A phenylalanine in a loop between a helix and a strand marks the site on the target, an AsnC family transcriptional regulator from Alphaproteobacteria. The binder is a 121-residue nanobody.

Target sequence: MRCVFVQVRCQPGKTYEVADAIYDREVVSELYSTSGDYDLLAKVYVPDDADVGHFLTQALFDIPGISRTLTTMTFKAF

Starting nanobody: QVQLVESGGGLVQAGGSLRLSCAASGFTGSIATTAWYRQAPGKEREWVAAIYSIGGEKRYADSVKGRFTISRDNAKNTVYLQMNSLKPEDTAVYYCNVIIEETPYTHDFYWGQGTQVTVSA

This is the structural model for those sequences.
């Protein structure tokens, strides 16, 4: 499993609905509301043999109310 | 500017067929996914079907399996939803959702304005 972080920008008024839907997908270990250009930060574990973009697209991105995402790859935990 | 043009909705008798189209233009990057959602009056928007660029994988909601078929014409950047054996319960506004992979790490989400499908008994 690889750890990635996904910042999620939601359509106006949709953040709680999107957060609930993300939580229900059971691929997210931690989910936070955040300030700034994005509304949510998700910590996601991706299978080692999966394409990260494809995995996220199928597991998380089919949620109404998301307007944009930014994925941050990680390489090593300290 | 990214534009999504939905078409193909209309009024049809139960048991009939319609084909919806969603044409995307004006984007940079590549289409990662196109999905169809629908929303009946007084109900939440529900996912119906999706086609994914990698492998051309197709997924359907249980309520439409065997009746609806999603397909893609890459030359036209157009996705189709063939709806057969339509039921009054399929009556809804159908929305196209396109996810653009701008870079491998950034995705933008676009929605069409919707097309009305009405199935009369």
């Amino acid at each position: 499993m690889r750890c990635v972080f996904v910042q999620v920008r939601c359509q106006p008024g949709k953040t709680y609905e999107v957060a609930d839907a993300i939580y229900d997908r059971e691929v997210v270990s931690e989910l936070y509301s955040t300030s700034g250009d994005y509304d949510l930060l998700a910590k996601v574990y991706v299978p080692d043999d999966a394409d990260v973009g494809h995995f996220l697209t199928q597991a998380l991105f089919d949620i109404p109310g998301i307007s944009r995402t930014l994925t941050t790859m990680t390489f090593k935990a300290f | 500017q990214v534009q999504l043009v939905e078409s193909g909705g209309g009024l049809v008798q139960a048991g009939g067929s319609l084909r919806l189209s969603c044409a995307a233009s004006g984007f940079t990057g590549s289409i990662a996914t196109t999905a169809w959602y629908r929303q009946a009056p007084g109900k939440e928007r529900e996912w119906v079907a999706a086609i994914y660029s990698i492998g051309g994988e197709k997924r359907y909601a249980d309520s439409v399996k065997g009746r609806f078929t999603i397909s893609r014409d890459n030359a036209k950047n157009t996705v189709y939803l063939q709806m057969n054996s339509l039921k009054p319960e399929d009556t809804a506004v159908y929305y196209c959702n396109v996810i653009i992979e701008e870079t491998p790490y950034t995705h933008d989400f676009y929605w069409g304005q919707g097309t009305q499908v009405t199935v009369s008994a």

All structures and outcomes here are computed, and none is measured. Numbering is sequential along each chain and follows no antibody scheme.

At the start, the binder's CDR3 loop contacts that residue, target Phe61, and pairs with the target strand from Ser67 to Thr71. CDR2 meets the target helix at His54, Thr57 and Gln58. Each round edits the current lead, initially the starting design.

Round 1 changes binder Tyr105 to Gly. The tyrosine rests on target Met73 and shares a backbone hydrogen bond with target Thr71. Set against the current lead, the variant is indistinguishable in predicted binding and is not kept. Glycine retains the backbone bond, suggesting that the lost Met73 contact contributes little.

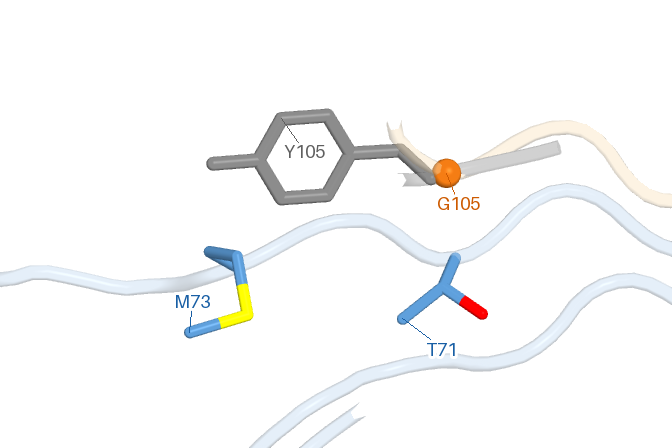
Binder Tyr105 to Gly beside target Thr71 and Met73, with the old residue gray, the new one orange and target residues blue. Here and below, any dashes link polar atoms that lie close in one sampled model; the description keeps to bonds found in a majority of the models.

Round 2 changes binder Ile54, which touches target His54, to Arg. No net effect on predicted binding follows, and the lead stands. Arginine still meets His54 and adds a salt bridge to target Asp51, whose benefit may be offset by the cost of desolvating the charges.

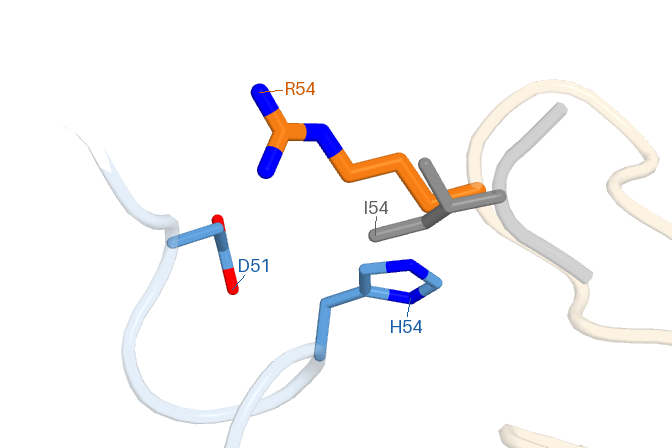
Binder Ile54 to Arg beside target Asp51 and His54.

Round 3 changes binder Phe109 to Leu. The ring lies among target Phe61, Ile66, Ser67, Arg68 and Thr69. The variant is a weaker predicted hit than the current lead and is dropped. Leucine keeps the backbone bond to target Ser67 but loses Arg68 and Thr69, so it probably fills the space less completely.

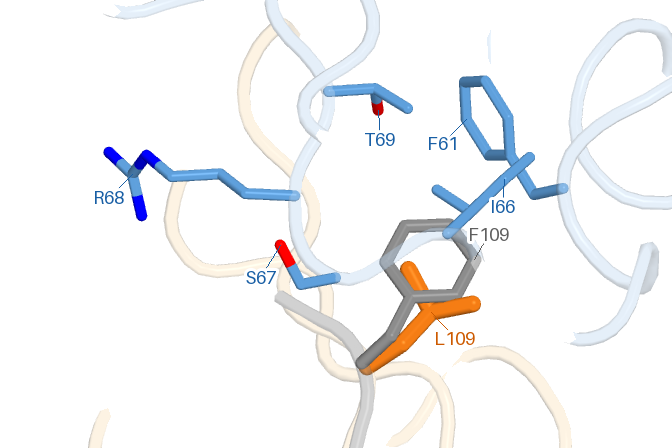
Binder Phe109 to Leu with target Phe61 and Ile66 through Thr69.

Round 4 changes binder Asp108, salt-bridged to target Arg68, to Trp. The edit is predicted to destabilize the complex and is rejected. Tryptophan leans on Arg68 but cannot pair with its charge, and binder Glu102 also loses its bridge to that arginine. The missing charge pairing is a likely cause.

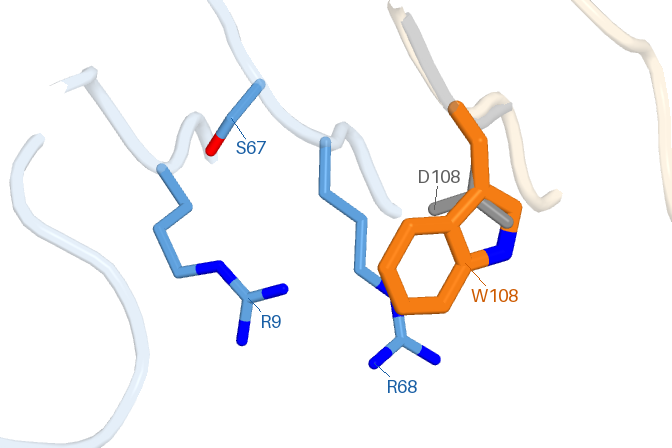
Binder Asp108 to Trp near target Arg9, Ser67 and Arg68.

Round 5 changes binder Thr106, which only grazes target Arg68, Thr69 and Leu70, to Pro. In the prediction, this binder falls far below the current lead and is discarded. No reliable placement emerges. Proline restricts the backbone and lacks an amide hydrogen, so it may distort the segment that pairs with the target strand.

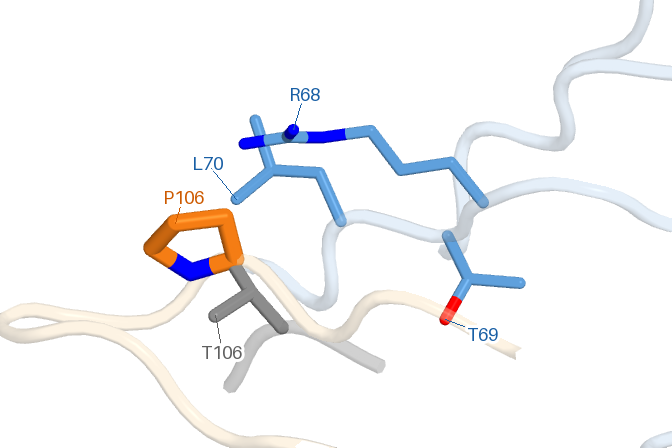
Binder Thr106 to Pro beside target Arg68, Thr69 and Leu70.

Round 6 combines binder Ile99 to Leu, Tyr105 to Leu and His107 to Asn. Ile99 and His107 touch target Phe61, while Tyr105 touches target Met73. Predicted binding is far inferior to that of the current lead, which stays. The binding geometry is uncertain; disturbed packing around Phe61 is plausible, but no single edit can be blamed.

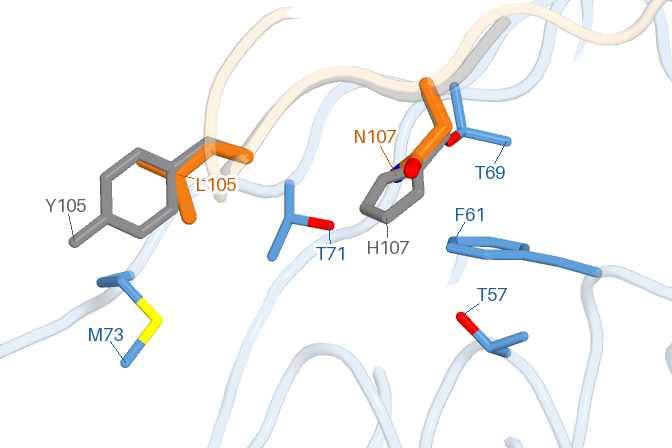
Binder His107 to Asn and Tyr105 to Leu with target Phe61, Thr69, Thr71 and Met73.

Round 7 changes binder Arg59 to His, Glu102 to Tyr and Phe109 to Trp. The old residues contact target Gln58, Arg68 and the Phe61 patch, respectively. Predicted binding is impaired, and the edits are dropped. His59 and Tyr102 find no steady partner. Trp109 reaches target Leu60, while binder His107 loses Phe61. Either the lost contacts or the bulkier ring could be responsible.

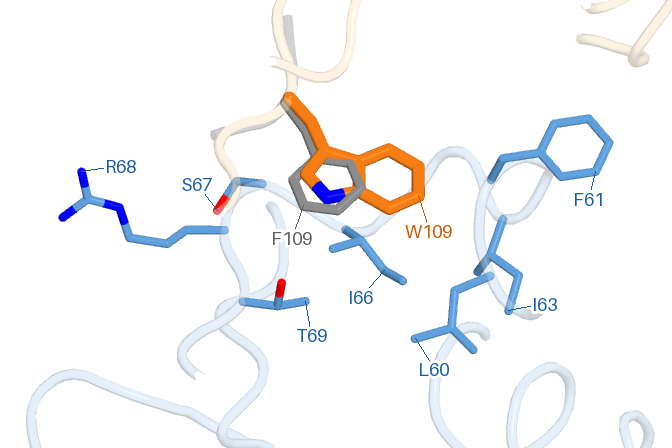
Binder Phe109 to Trp among target Leu60, Phe61, Ile66 and Ser67.

Round 8 changes binder Tyr52 to Arg, Ile99 to Pro and Tyr105 to Ile. Tyr52 lies against target Thr57 and Gln58, Ile99 against target Phe61, and Tyr105 against target Met73. The result is a far weaker predicted hit, so the lead holds. The binder cannot be placed with confidence. Proline may misshape the base of CDR3, though its effect is not isolated.

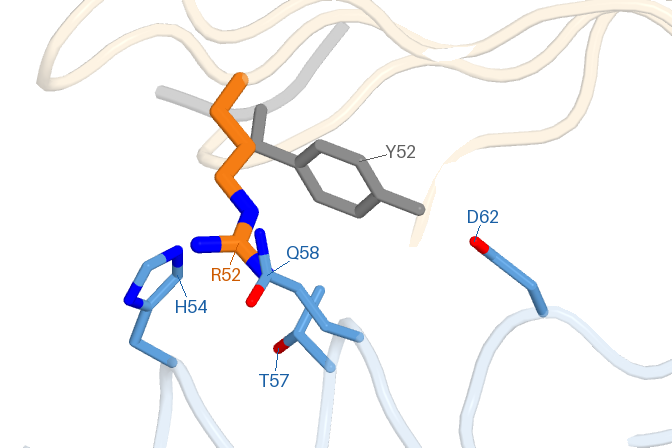
Binder Tyr52 to Arg, overlaid on the earlier design's pose, near target His54, Thr57, Gln58 and Asp62.

Round 9 changes binder Thr106, in marginal contact with the target strand, to Gln. Computed stability is essentially unchanged, and threonine stays. Glutamine gains contact with target Leu70, but target Arg68 loses its bridge to binder Glu102 and its packing with binder Asp108. These shifts may cancel.

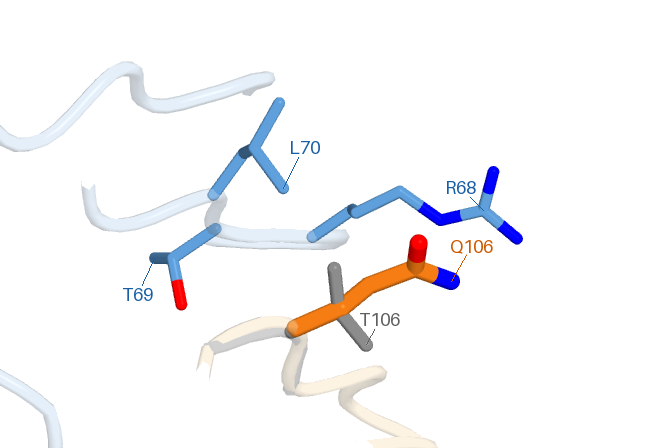
Binder Thr106 to Gln beside target Arg68, Thr69 and Leu70.

Round 10 changes binder His107 to Tyr. The histidine touches target Phe61 and bonds to the backbone of target Thr69. This binder is predicted to outperform the current lead and replaces it. Both contacts persist; binder Tyr105 gains target Val52, and binder Glu102 loses its salt bridge. The larger, less polar ring probably suits Phe61 better.

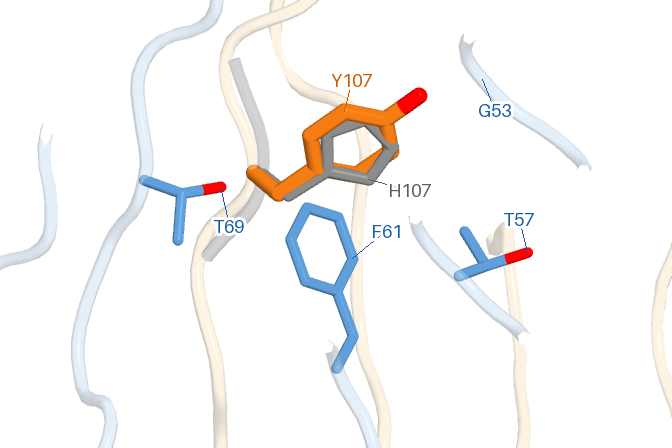
Binder His107 to Tyr with target Gly53, Thr57, Phe61 and Thr69.

Round 11 changes binder Tyr107 to Thr, Asp108 to Glu and Phe109 to Tyr. Both old rings contact target Phe61, and the aspartate pairs with target Arg68. Against the current lead, predicted binding is inferior, and nothing carries forward. Thr107 adds hydrogen bonds to target Thr69, Glu108 bridges target Arg9 and Arg68, and Tyr109 bonds to the Phe61 backbone. The added polar contacts may not compensate for poorer hydrophobic packing.

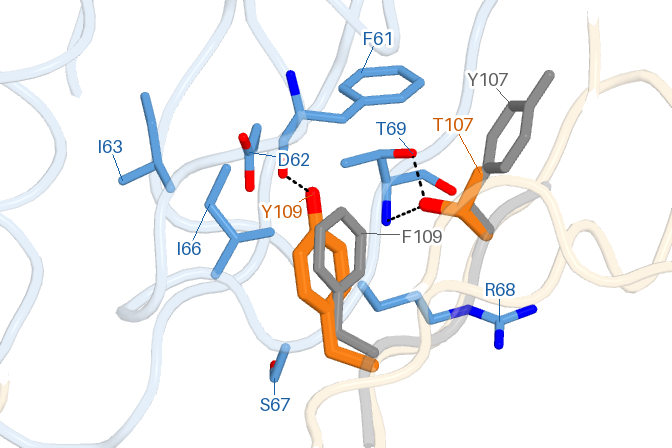
Binder Phe109 to Tyr and Tyr107 to Thr with target Phe61, Ile66, Ser67 and Thr69.

Round 12 changes binder Arg59, which in the current lead touches and hydrogen-bonds to target Gln58, to Tyr. Impaired binding is predicted, so arginine stays. Tyrosine bonds to target His54 instead, while binder Ile54 loses that histidine and binder Glu57 loses its bond to Gln58. The ring appears to unsettle the network along the helix.

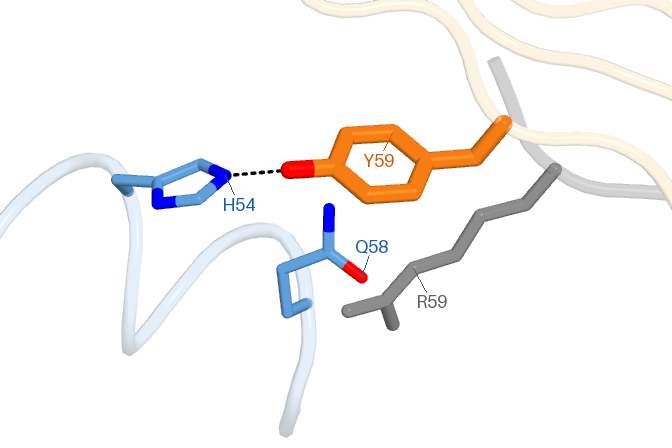
Binder Arg59 to Tyr beside target His54 and Gln58.

Round 13 changes binder Thr106, still only brushing target Arg68 through Leu70, to Leu. The variant is a stronger predicted hit and becomes the current lead. Leucine settles against Arg68 and Leu70, while binder Asp108 stops packing against Arg68 but keeps its salt bridge. A nonpolar side chain likely covers Leu70 and the arginine's aliphatic stem better than short threonine or polar glutamine.

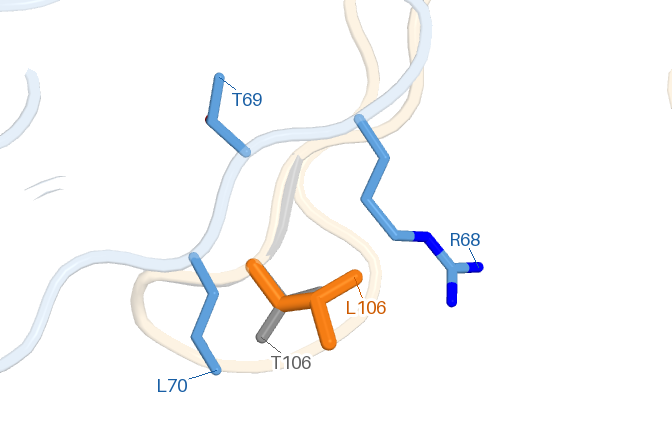
Binder Thr106 to Leu beside target Arg68, Thr69 and Leu70.

Round 14 changes binder Glu57 to Tyr, Asp108 to Tyr and Phe109 to Glu. The old residues engage target Gln58, Arg68 and the Phe61 patch, respectively. The set greatly destabilizes the modelled complex and is rejected. With no dependable pose, the cause is uncertain, but putting a charge in a hydrophobic patch and removing a salt bridge could both be costly.

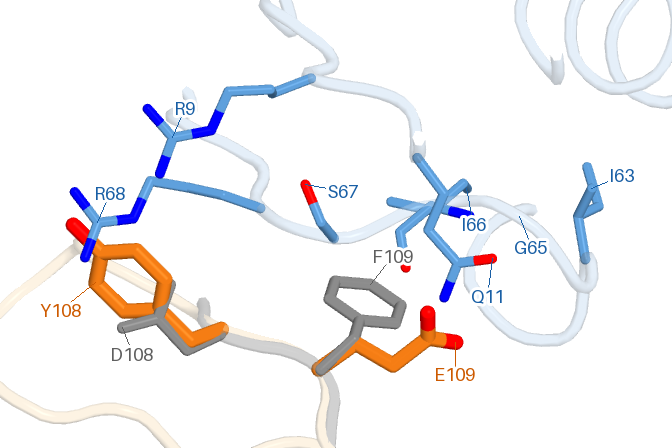
Binder Phe109 to Glu and Asp108 to Tyr, overlaid on the earlier design's pose, near target Arg9, Ile66, Ser67 and Arg68.

Round 15 changes binder Tyr52 to Thr, Tyr107 to Asp and Asp108 to Tyr. These positions meet the target's helix, Phe61 and Arg68, respectively. This binder is predicted to underperform the current lead by a wide margin and is dropped. Thr52 touches only target His54, Tyr108 replaces the salt bridge with a hydrogen bond and packing, and binder positions 107 and 109 both lose Phe61. New framework contacts with Phe61 apparently cannot substitute.

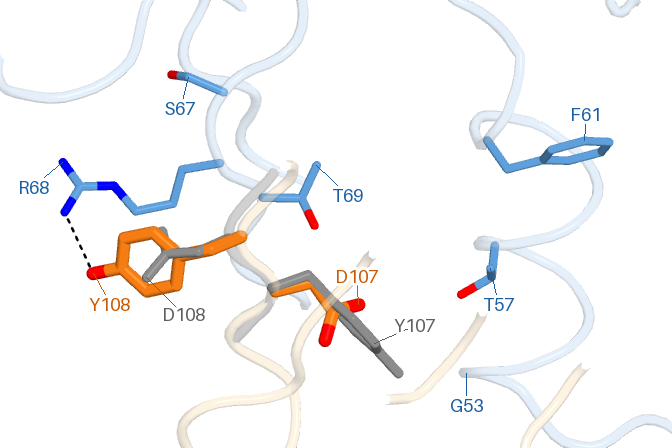
Binder Tyr107 to Asp and Asp108 to Tyr with target Phe61, Arg68 and Thr69.

Round 16 changes binder Thr33 to Ser, Ile54 to Arg and Tyr105 to Gly. Thr33, in CDR1, skims target Thr57; Ile54 touches target His54; and Tyr105 contacts target Val52, Thr71 and Met73. Predicted binding is superior to that of the current lead, and all three edits carry forward. Ser33 remains peripheral, Arg54 bridges to target Asp51, and Gly105 keeps its backbone bond. Binder Trp47 and Tyr52 gain target Asp62, and binder Tyr37 bonds to the backbone of target Ile63. Two of these edits are neutral alone in the starting design, so the gain may reflect Ser33, the combination or the altered CDR3 background.

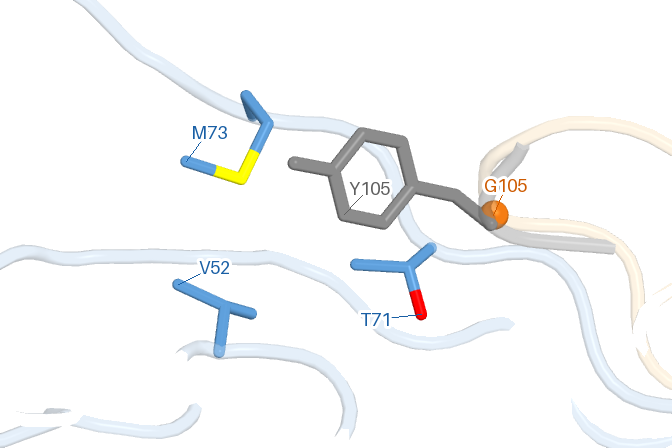
Binder Tyr105 to Gly beside target Val52, Thr71 and Met73.

Round 17 changes binder Ile99, which sits against target Phe61, to Asn. Predicted binding suffers, and isoleucine stays. Asparagine hardly reaches target Thr57 and Phe61, and the newly gained contacts of binder Tyr37 and Trp47 disappear. A polar amide is probably a poor partner for the phenyl ring.

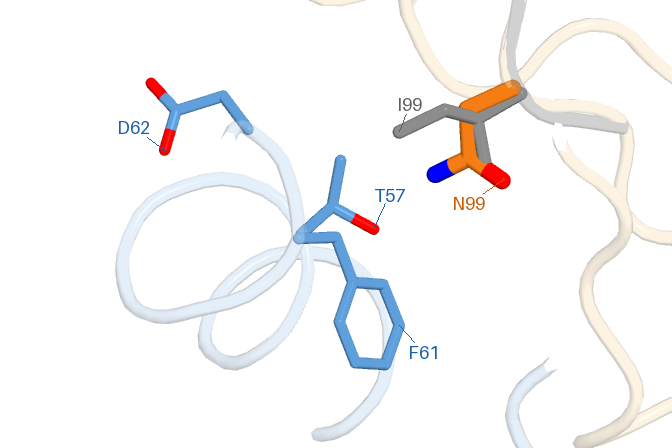
Binder Ile99 to Asn near target Thr57, Phe61 and Asp62.

The best design overall comes from round 16 and is predicted to bind far better than the start, with a confidently modelled interface. It carries Thr33 to Ser, Ile54 to Arg, Tyr105 to Gly, Thr106 to Leu and His107 to Tyr.

Final nanobody: QVQLVESGGGLVQAGGSLRLSCAASGFTGSIASTAWYRQAPGKEREWVAAIYSRGGEKRYADSVKGRFTISRDNAKNTVYLQMNSLKPEDTAVYYCNVIIEETPGLYDFYWGQGTQVTVSA

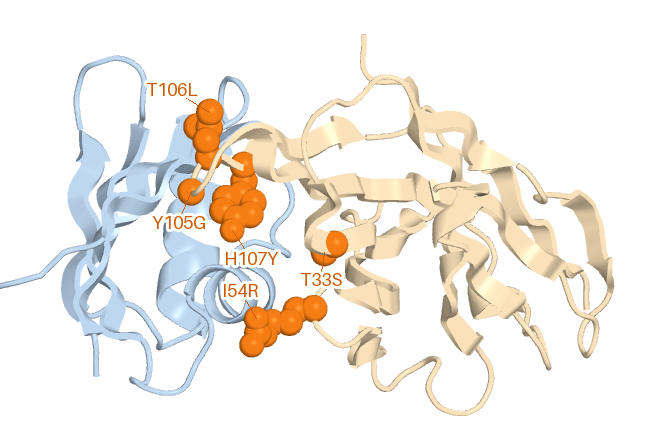
The final complex, with the target pale blue, the binder pale orange and side chains that differ from the start as orange spheres.

The predictions favor a binder that surrounds target Phe61 with hydrophobic side chains: isoleucine at 99, tyrosine at 107 and phenylalanine at 109. They also favor backbone pairing of binder positions 105, 107 and 109 with target Thr71, Thr69 and Ser67. Along that stretch of the binder, 105 needs no side chain, 106 does best with leucine against target Leu70, and 108 suits an aspartate facing target Arg68. At the helix, the favored arrangement keeps binder Tyr52, with binder Glu57 and Arg59 bonding to target Gln58, while framework Tyr37 and Trp111 hold target Pro64.

The predictions disfavor proline in the pairing segment, small or polar replacements around target Phe61, and loss of the binder's negative charge at 108. Extra hydrogen bonds or salt bridges do not by themselves ensure better predicted binding, especially when they come at the expense of that hydrophobic packing.